# A helical minibinder against Mycoplasma NusB

A tryptophan, set on a helix among lysines and near two phenylalanines, distinguishes the site studied here on the Mycoplasma transcription antitermination protein NusB. An 80-residue minibinder was varied against it. All structures and changes in binding were computed, and none was checked by experiment.

Target sequence: MSQTKSRMNVINVIYIAELTGEELTKFNIREDYDLSENELKALDWIIEKNLLLKKLITKFTKDSWKWERIAPLERAMLIFGAFELSFRDKKIVINEIVILAKKYIYEESYKFINAILDKVADYYESKKQN

Starting binder: MSAREKAKKFESNENAALFYGFFLLEIIFLEDQADETGSEDLFERFVKEFEEAAKENGFSDEETKEIFEVLKEIFEDIIQ

Backbone model:
């Protein structure tokens, strides 16, 4: 997960699941996608923690926002970013996700993603120090 | 040194990094549920789950100890 392309490969799997409403499973990601061993391992962990990641992300959205109002690709980038922030440096993760958001999502969506991931990173940091 | 600073040594080993992140999220989740489930056995359950997962993922005893030491500090700071 140290390369931008590998991040986008994982994000794309999450994106398709969010777009279609189909649940990801360990079996389906192996049958339906051509993924590296590390990409599969990341997805296995993301599948297991999916509800917790979504709960964490929605902790920092405004009260008037529903999960459904967030575009599927934005959801996928937030889910992946929130997971990667649990073990990787904030500057690296947010920079890489913002680069991808600017490339694939138009307008000011990258600002929304940056703001949420920044709060997630600060939340994780607060749990590690106190 | 903070647990986050100690955890940086796992960034060069992707498997260890992913494993660490999984259990960090588990600890955060357990904190949210501590009031509901009674917290006295949470550590034993966490340890059992961690040890089982470490075996299933093929980590050496040394790798397992290093990751666990960081996660134990976080668990104690958050839940105990």
């Amino acid at each position: 997960m140290s390369q931008t392309k590998s991040r986008m490969n994982v994000i794309n799997v999450i994106y398709i699941a969010e777009l279609t409403g189909e649940e990801l499973t360990k079996f389906n990601i192996r049958e339906d996608y051509d993924l590296s061993e590390n990409e599969l391992k990341a997805l296995d962990w993301i599948i297991e923690k999916n509800l917790l990641l979504k709960k964490l992300i929605t902790k920092f959205t405004k009260d008037s926002w529903k999960w459904e109002r967030i575009a599927p690709l934005e959801r996928a980038m937030l889910i992946f970013g929130a997971f990667e922030l649990s073990f990787r440096d904030k500057k690296i993760v947010i920079n890489e996700i913002v680069i991808l958001a600017k490339k694939y999502i138009y307008e000011e969506s990258y600002k929304f993603i940056n703001a949420i991931l920044d709060k997630v990173a600060d939340y994780y940091e607060s749990k590690k120090q106190n | 040194m903070s647990a986050r600073e100690k955890a940086k040594k796992f960034e060069s080993n992707e498997n260890a990094a992913l494993f660490y992140g999984f259990f960090l999220l588990e600890i955060i989740f357990l904190e949210d549920q501590a009031d509901e489930t009674g917290s006295e056995d949470l550590f034993e359950r966490f340890v059992k789950e961690f040890e089982e997962a470490a075996k299933e993922n093929g980590f050496s005893d040394e790798e397992t100890k290093e990751i666990f030491e960081v996660l134990k500090e976080i668990f104690e700071d958050i839940i105990q």

The binder's second helix initially lay across NusB Trp45, Phe83, Phe87 and Tyr124, with charged residues along its edges. Each candidate carried replacements in the binder and was compared with the parent, the best design up to that point.

## The second helix and the Trp45 face

The first candidate combined Asn15Ser, Phe19Arg, Gly21Ser and Asp32Ser, and underperformed severely in silico. No reliable bound arrangement emerged. In the parent, Asn15 had hydrogen-bonded to NusB Lys41, Phe19 had rested on Trp45, Gly21 had grazed Ser86 and Phe87, and Asp32 had paired with Lys55. Weakening polar contacts while adding a cation near lysines may have been too much, but the causes could not be separated.

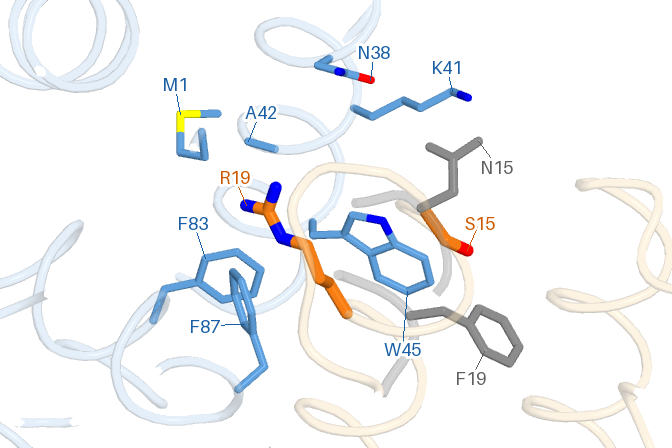
Phe19Arg and Asn15Ser overlaid on the parent's pose near NusB Lys41 and Trp45, with old side chains gray, new ones orange and target residues blue. In every panel, a dashed line is a polar contact in that particular model; some don't hold up in repeat predictions, and the text doesn't count them.

Leu25Ala alone was predicted to be strongly deleterious. Leucine had bridged NusB Lys49, Phe83, Ser86 and Tyr124, and with alanine the binder could not be placed with confidence. In this parent, a methyl group probably left the middle of the interface underfilled.

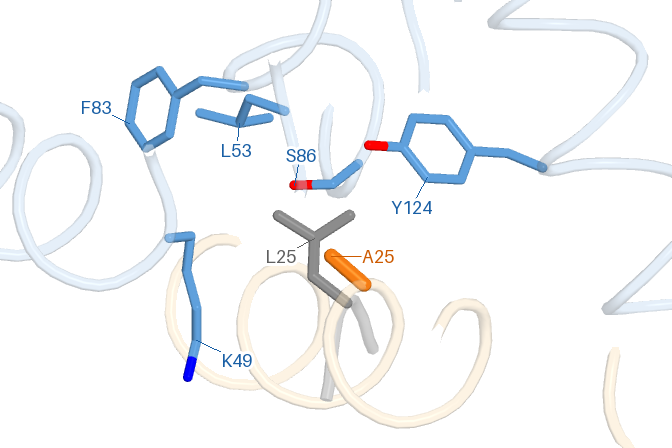
Leu25Ala beside NusB Lys49, Phe83, Ser86 and Tyr124.

With Asn15Asp, the candidate outperformed in silico and became the parent. The hydrogen bond to NusB Lys41 turned into a salt bridge, suggesting that a charge suited this lysine better than an amide of similar size. Nearby, binder Leu18 and Leu25 gained contacts with the target's Trp45, while binder Phe19 lost its own.

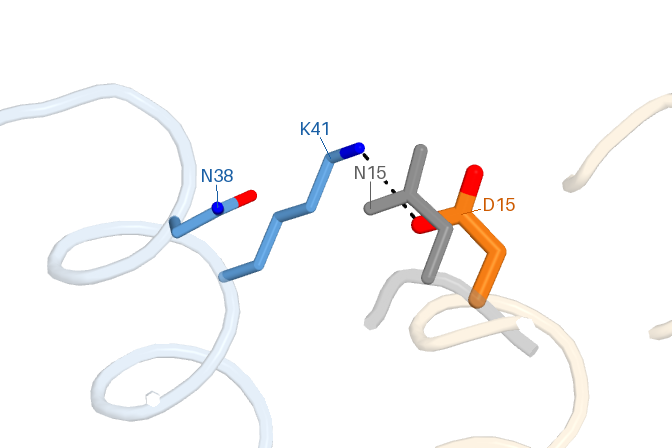
Asn15Asp near NusB Asn38 and Lys41.

Lys48Ser, in the binder's third helix, was predicted to be neutral and was not kept. Neither side chain engaged NusB steadily, and a new contact between binder Leu24 and the target's Tyr124 brought no evident advantage.

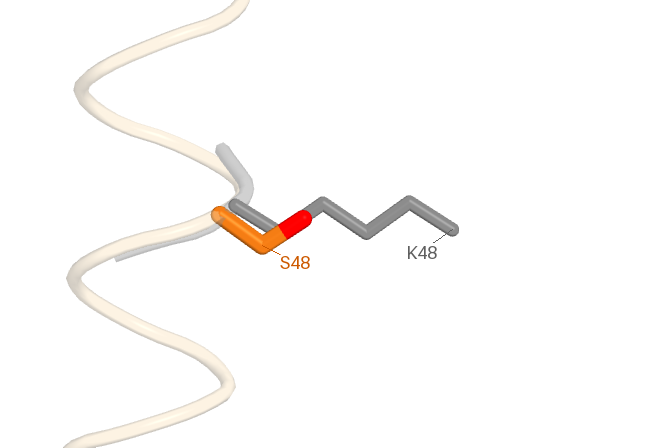
Lys48Ser, with no target residue near enough to appear.

## Between Phe87 and the C-terminal helix of NusB

Ala17Leu was predicted to be beneficial and was carried forward. Both residues lay against NusB Phe87, but the larger leucine presumably covered more of the ring, shielding its nonpolar surface from water.

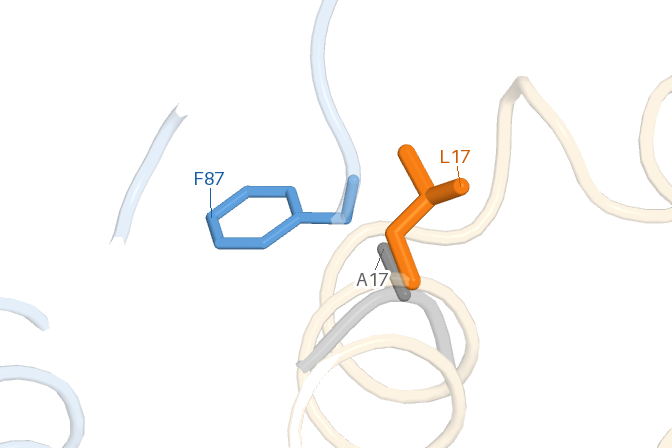
Ala17Leu beside NusB Phe87.

A candidate bearing Leu24Phe, Leu25Ala, Ile28Leu and Asp77Asn outperformed in silico and replaced the parent. Leu24 had leaned on NusB Lys128, whereas phenylalanine also reached Ser86, Tyr124 and Lys127. Ala25 kept the target's Trp45 and Lys49 but gave up Leu52, Leu53 and Tyr124. Leu28 preserved the isoleucine's contacts, and Asn77, in the fourth helix, settled against NusB Asn130.

Alanine at position 25 was therefore tolerated in this setting, perhaps because the neighboring ring now covered Ser86 and Tyr124, which the starting leucine had touched. The gain could be assigned only to the group.

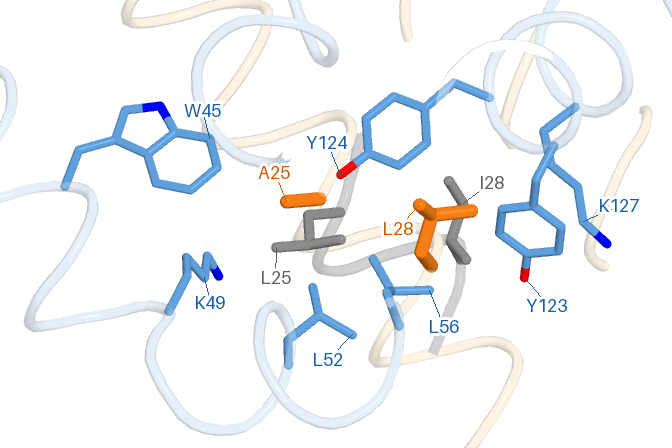
Leu25Ala and Ile28Leu among NusB Trp45, Lys49, Leu52, Tyr123 and Tyr124.

Together, Glu14Asp, Leu17Phe, Leu18Phe and Glu26Gln were predicted to be highly deleterious. The shorter Asp14 lost the salt bridge to NusB Arg88, and Gln26 reduced the one with Lys49 to a hydrogen bond. Phe17 remained on the target's Phe87, but Phe18 lost both the packing and the backbone hydrogen bond that leucine had made with Trp45. Weaker charge pairing and poorly fitting rings may both have contributed.

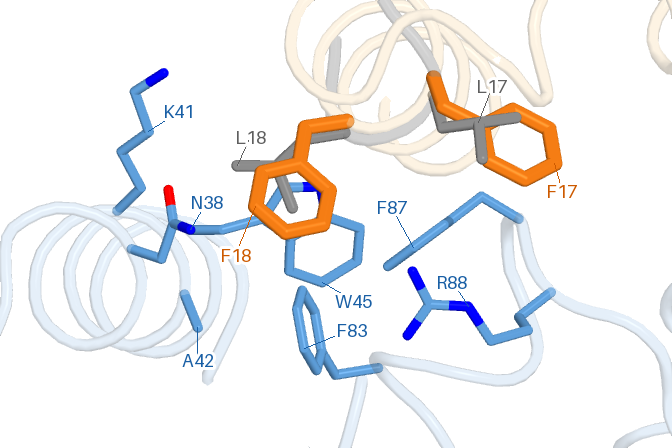
Leu18Phe and Leu17Phe near NusB Lys41, Trp45, Phe83 and Phe87.

Leu18Met, Leu28Val and Ile78Asp formed a candidate that underperformed by a wide margin in silico. Met18 kept the backbone hydrogen bond to NusB Trp45 but stopped packing against it, and the smaller Val28 no longer reached Tyr124. Asp78 touched the target's Lys127, as isoleucine had, without forming a salt bridge, and binder Asp32 lost its pairing with Lys55. Thinner coverage of the aromatic rings was a plausible cause.

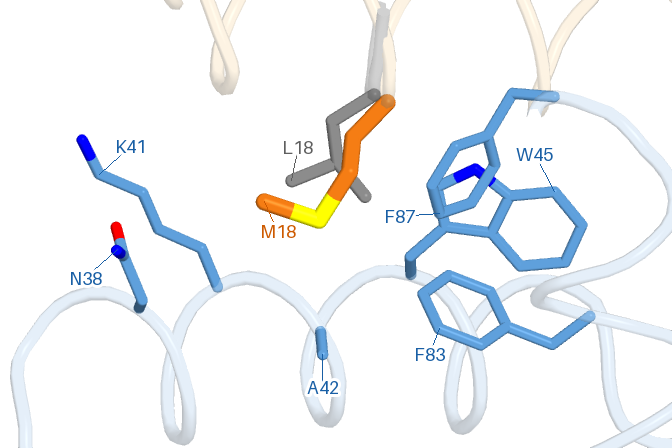
Leu18Met among NusB Lys41, Ala42, Trp45, Phe83 and Phe87.

## The basic rim and adjoining surfaces

The combination of Arg4Gln, Phe29Glu and Asp32Ile was predicted to be beneficial, and it defined the next parent. In the first helix, Gln4 exchanged arginine's salt bridge with NusB Glu125 for a hydrogen bond and packing with Lys128. Phe29 had only brushed the target's Leu52, whereas glutamate lay against it and formed a salt bridge to Lys49. Ile32 surrendered the salt bridge to Lys55. A better match to the lysines may have outweighed these losses, although no replacement was tested alone.

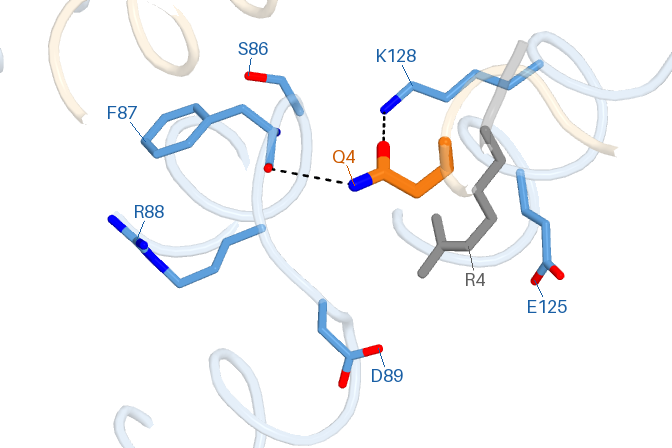
Arg4Gln near NusB Glu125 and Lys128.

Phe24Asp underperformed drastically in silico. The ring had spanned NusB Ser86, Tyr124, Lys127 and Lys128, and aspartate yielded no dependable model of the complex. Despite the nearby positive charges, this position apparently needed nonpolar bulk against the tyrosine and the lysines' hydrocarbon stems.

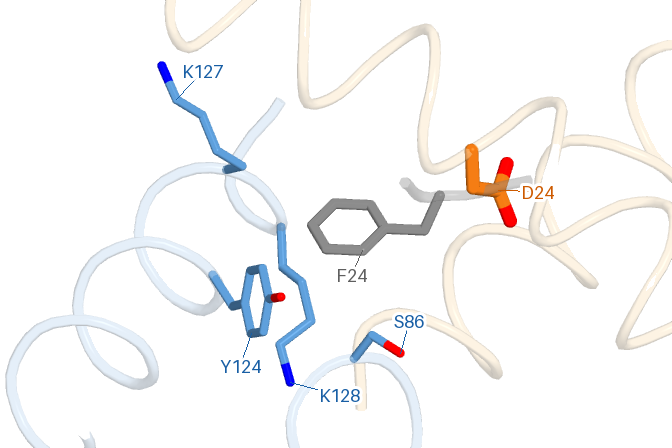
Phe24Asp beside NusB Ser86, Tyr124, Lys127 and Lys128.

Glu14Tyr, Glu56Arg and Phe75Tyr were jointly predicted to be neutral, so the parent stood. Tyr14 traded the salt bridge with NusB Arg88 for packing on Asn38 and Phe87, possibly an even exchange. Binder positions 56 and 75 had no lasting target contact before or after.

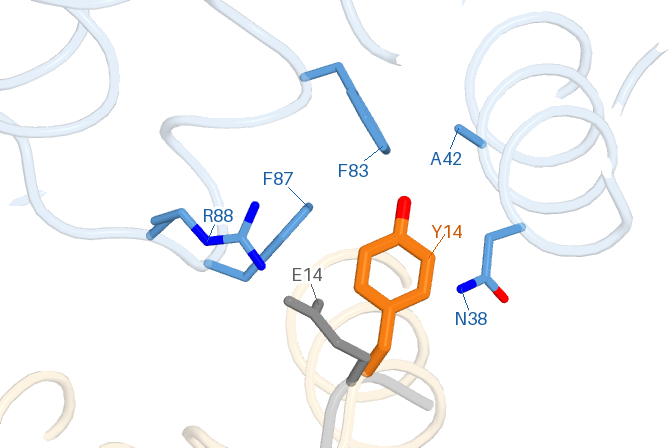
Glu14Tyr near NusB Asn38, Phe87 and Arg88.

On its own, Glu56Arg performed much like the parent in silico and was set aside. This third-helix position stayed out of the interface, which probably explained why reversing its charge mattered little.

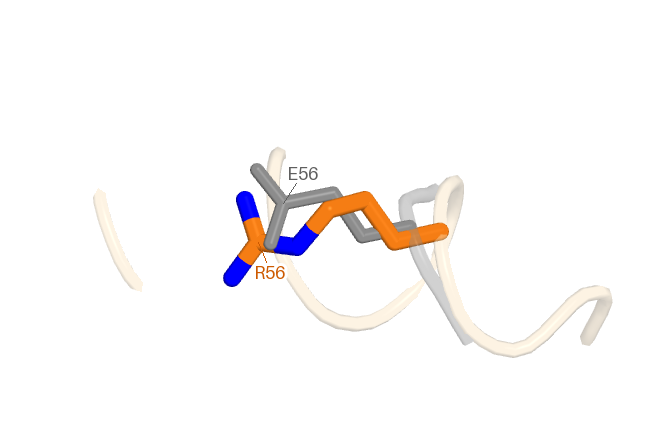
Glu56Arg, with no target residue close enough to be drawn.

Combining Gln4Lys, Tyr20Phe and Ile32Glu was predicted to be severely deleterious. The binder's position became uncertain, so new contacts could not be read. Gln4 had hydrogen-bonded to NusB Lys128, Tyr20 had lain against Phe87 and Lys128, and Ile32 had skimmed Leu52 and Lys55. Repulsion between the new lysine and the target's Lys128 was conceivable, though earlier parents had accommodated arginine there.

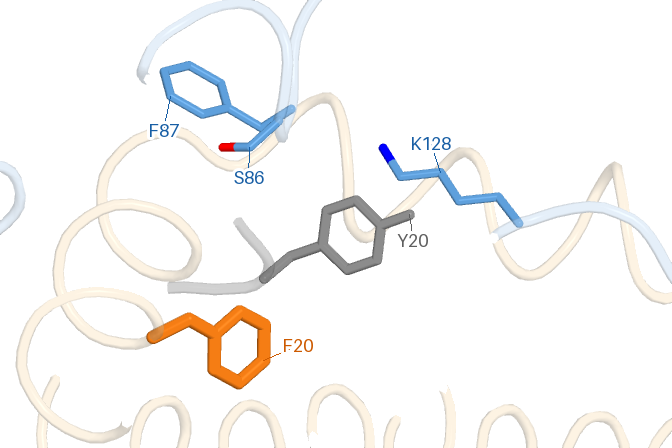
Tyr20Phe superimposed on the parent's pose near NusB Ser86, Phe87 and Lys128.

## The aromatic patches and the flanking positions

With Glu14Pro, Leu17Val and Leu18Tyr, the candidate underperformed in silico. Pro14 lost the salt bridge to NusB Arg88 and, lacking a backbone amide hydrogen, may have disturbed the helix. Val17 still touched the target's Phe87, although binder Tyr20 no longer did. Tyr18 retained leucine's packing partners but hydrogen-bonded to the backbone of NusB Ala42 in place of the bond with Trp45.

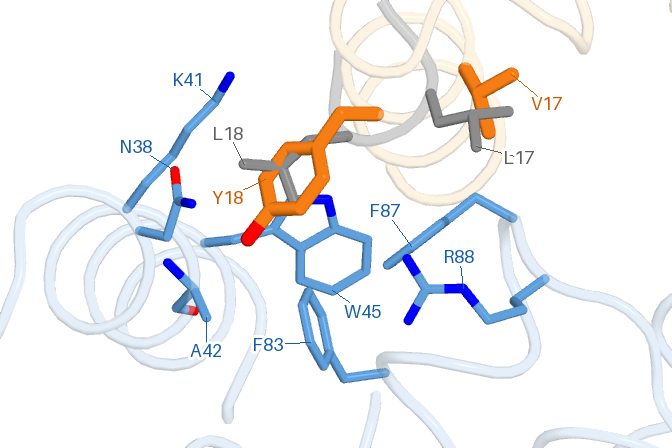
Leu18Tyr and Leu17Val near NusB Ala42, Trp45, Phe83 and Phe87.

Leu17Ile was predicted to be neutral and was not adopted. The isomer also rested on NusB Phe87, suggesting that nonpolar size counted for more than branching. Binder Gln4 lost its hydrogen bond to the target's Lys128 at no apparent cost.

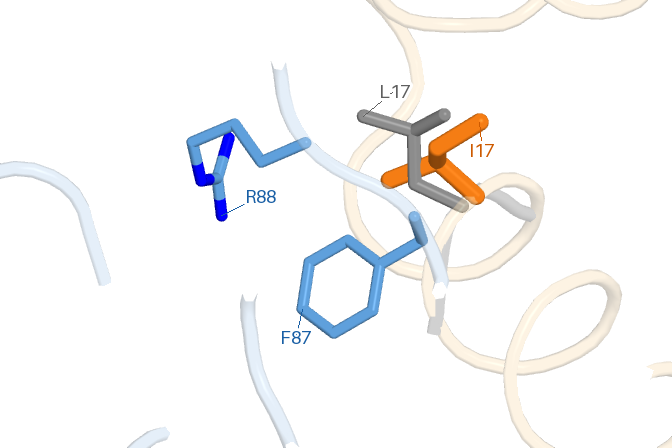
Leu17Ile near NusB Phe87 and Arg88.

For Leu28Tyr, the predicted effect was strongly deleterious. Leucine had fitted among NusB Leu52, Tyr123, Tyr124 and Lys127. Tyrosine kept both aromatic partners and added a hydrogen bond to the Tyr124 backbone, but lost Leu52 and Lys127. Binder Phe24 also left the target's Lys127, and Ala3 left Lys128, as though the bulky ring had pushed the surfaces apart. A new salt bridge from binder Glu36 to NusB Lys55 did not compensate.

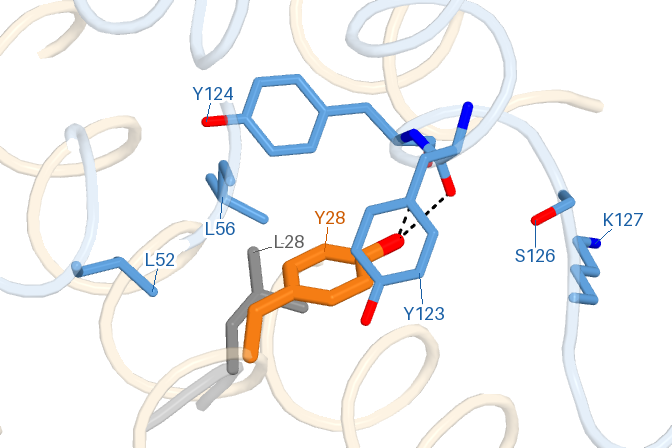
Leu28Tyr among NusB Leu52, Tyr123, Tyr124 and Lys127.

Ser2His, Leu17Val and Glu26Trp together underperformed in silico. His2, in the binder's N-terminal loop, packed against NusB Lys128 and Gln129, which serine had scarcely reached, and Val17 stayed on Phe87. Trp26 forfeited the salt bridge to the target's Lys49 and made little contact in return. Either that loss or the smaller valine could have been responsible.

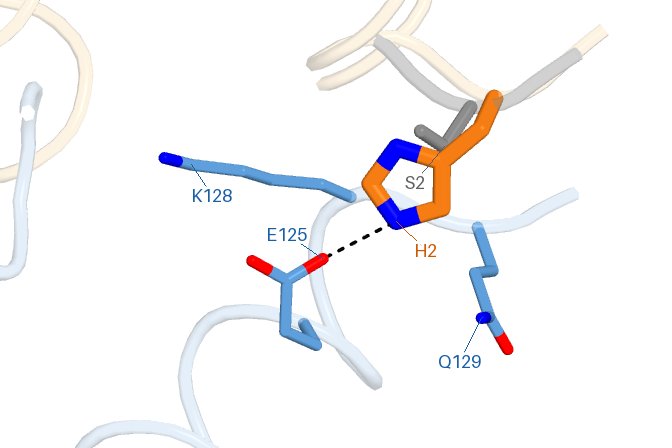
Ser2His near NusB Glu125, Lys128 and Gln129.

Gln33Ile, on the second helix, was predicted to be neutral and left the parent in place. Neither residue made sustained contact with NusB, so the added hydrophobicity presumably found no partner.

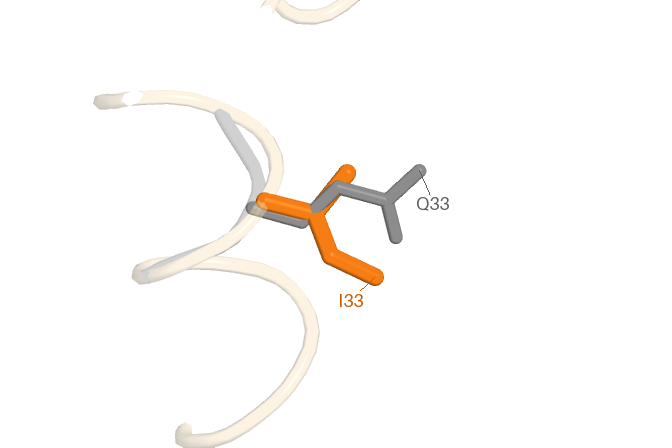
Gln33Ile, with no target residue within drawing range.

## What the NusB surface favored

The best design carried Arg4Gln, Asn15Asp, Ala17Leu, Leu24Phe, Leu25Ala, Ile28Leu, Phe29Glu, Asp32Ile and Asp77Asn. It far outperformed the starting binder in silico, and its interface was modelled with confidence.

Final binder: MSAQEKAKKFESNEDALLFYGFFFAEILELEIQADETGSEDLFERFVKEFEEAAKENGFSDEETKEIFEVLKEIFENIIQ

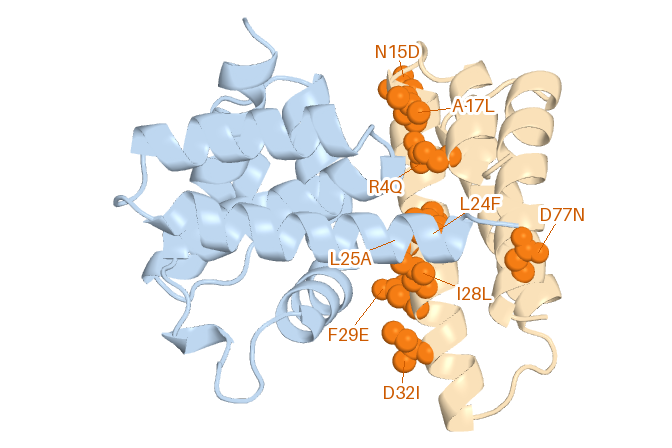
The final complex, with NusB pale blue, the binder pale orange and side chains that differ from the start as orange spheres.

The predictions favored a closely fitted nonpolar stripe along the binder's second helix. Leucine or isoleucine at position 17 covered NusB Phe87, Leu18 sat among Trp45, Phe83 and Phe87, and the unvaried Phe22 lay on Trp45. Binder Phe24 and Leu28 covered the region around the target's Tyr124 and Lys127.

Around this stripe, the models favored acids facing basic residues, most clearly binder Asp15 opposite NusB Lys41. Binder Glu26 and Glu29 paired with the target's Lys49, Glu31 with Lys127, and Glu14 with Arg88, though that last pair appeared exchangeable for packing. Binder Gln4 and Asn77 offered neutral amides to the target's C-terminal end.

The predictions argued against aspartate at binder position 24, tyrosine at 28, and shrinking position 25 without added bulk beside it. Replacing Leu18 or Glu26 was also disfavored, though only in combinations, and single replacements outside the interface offered no predicted gain.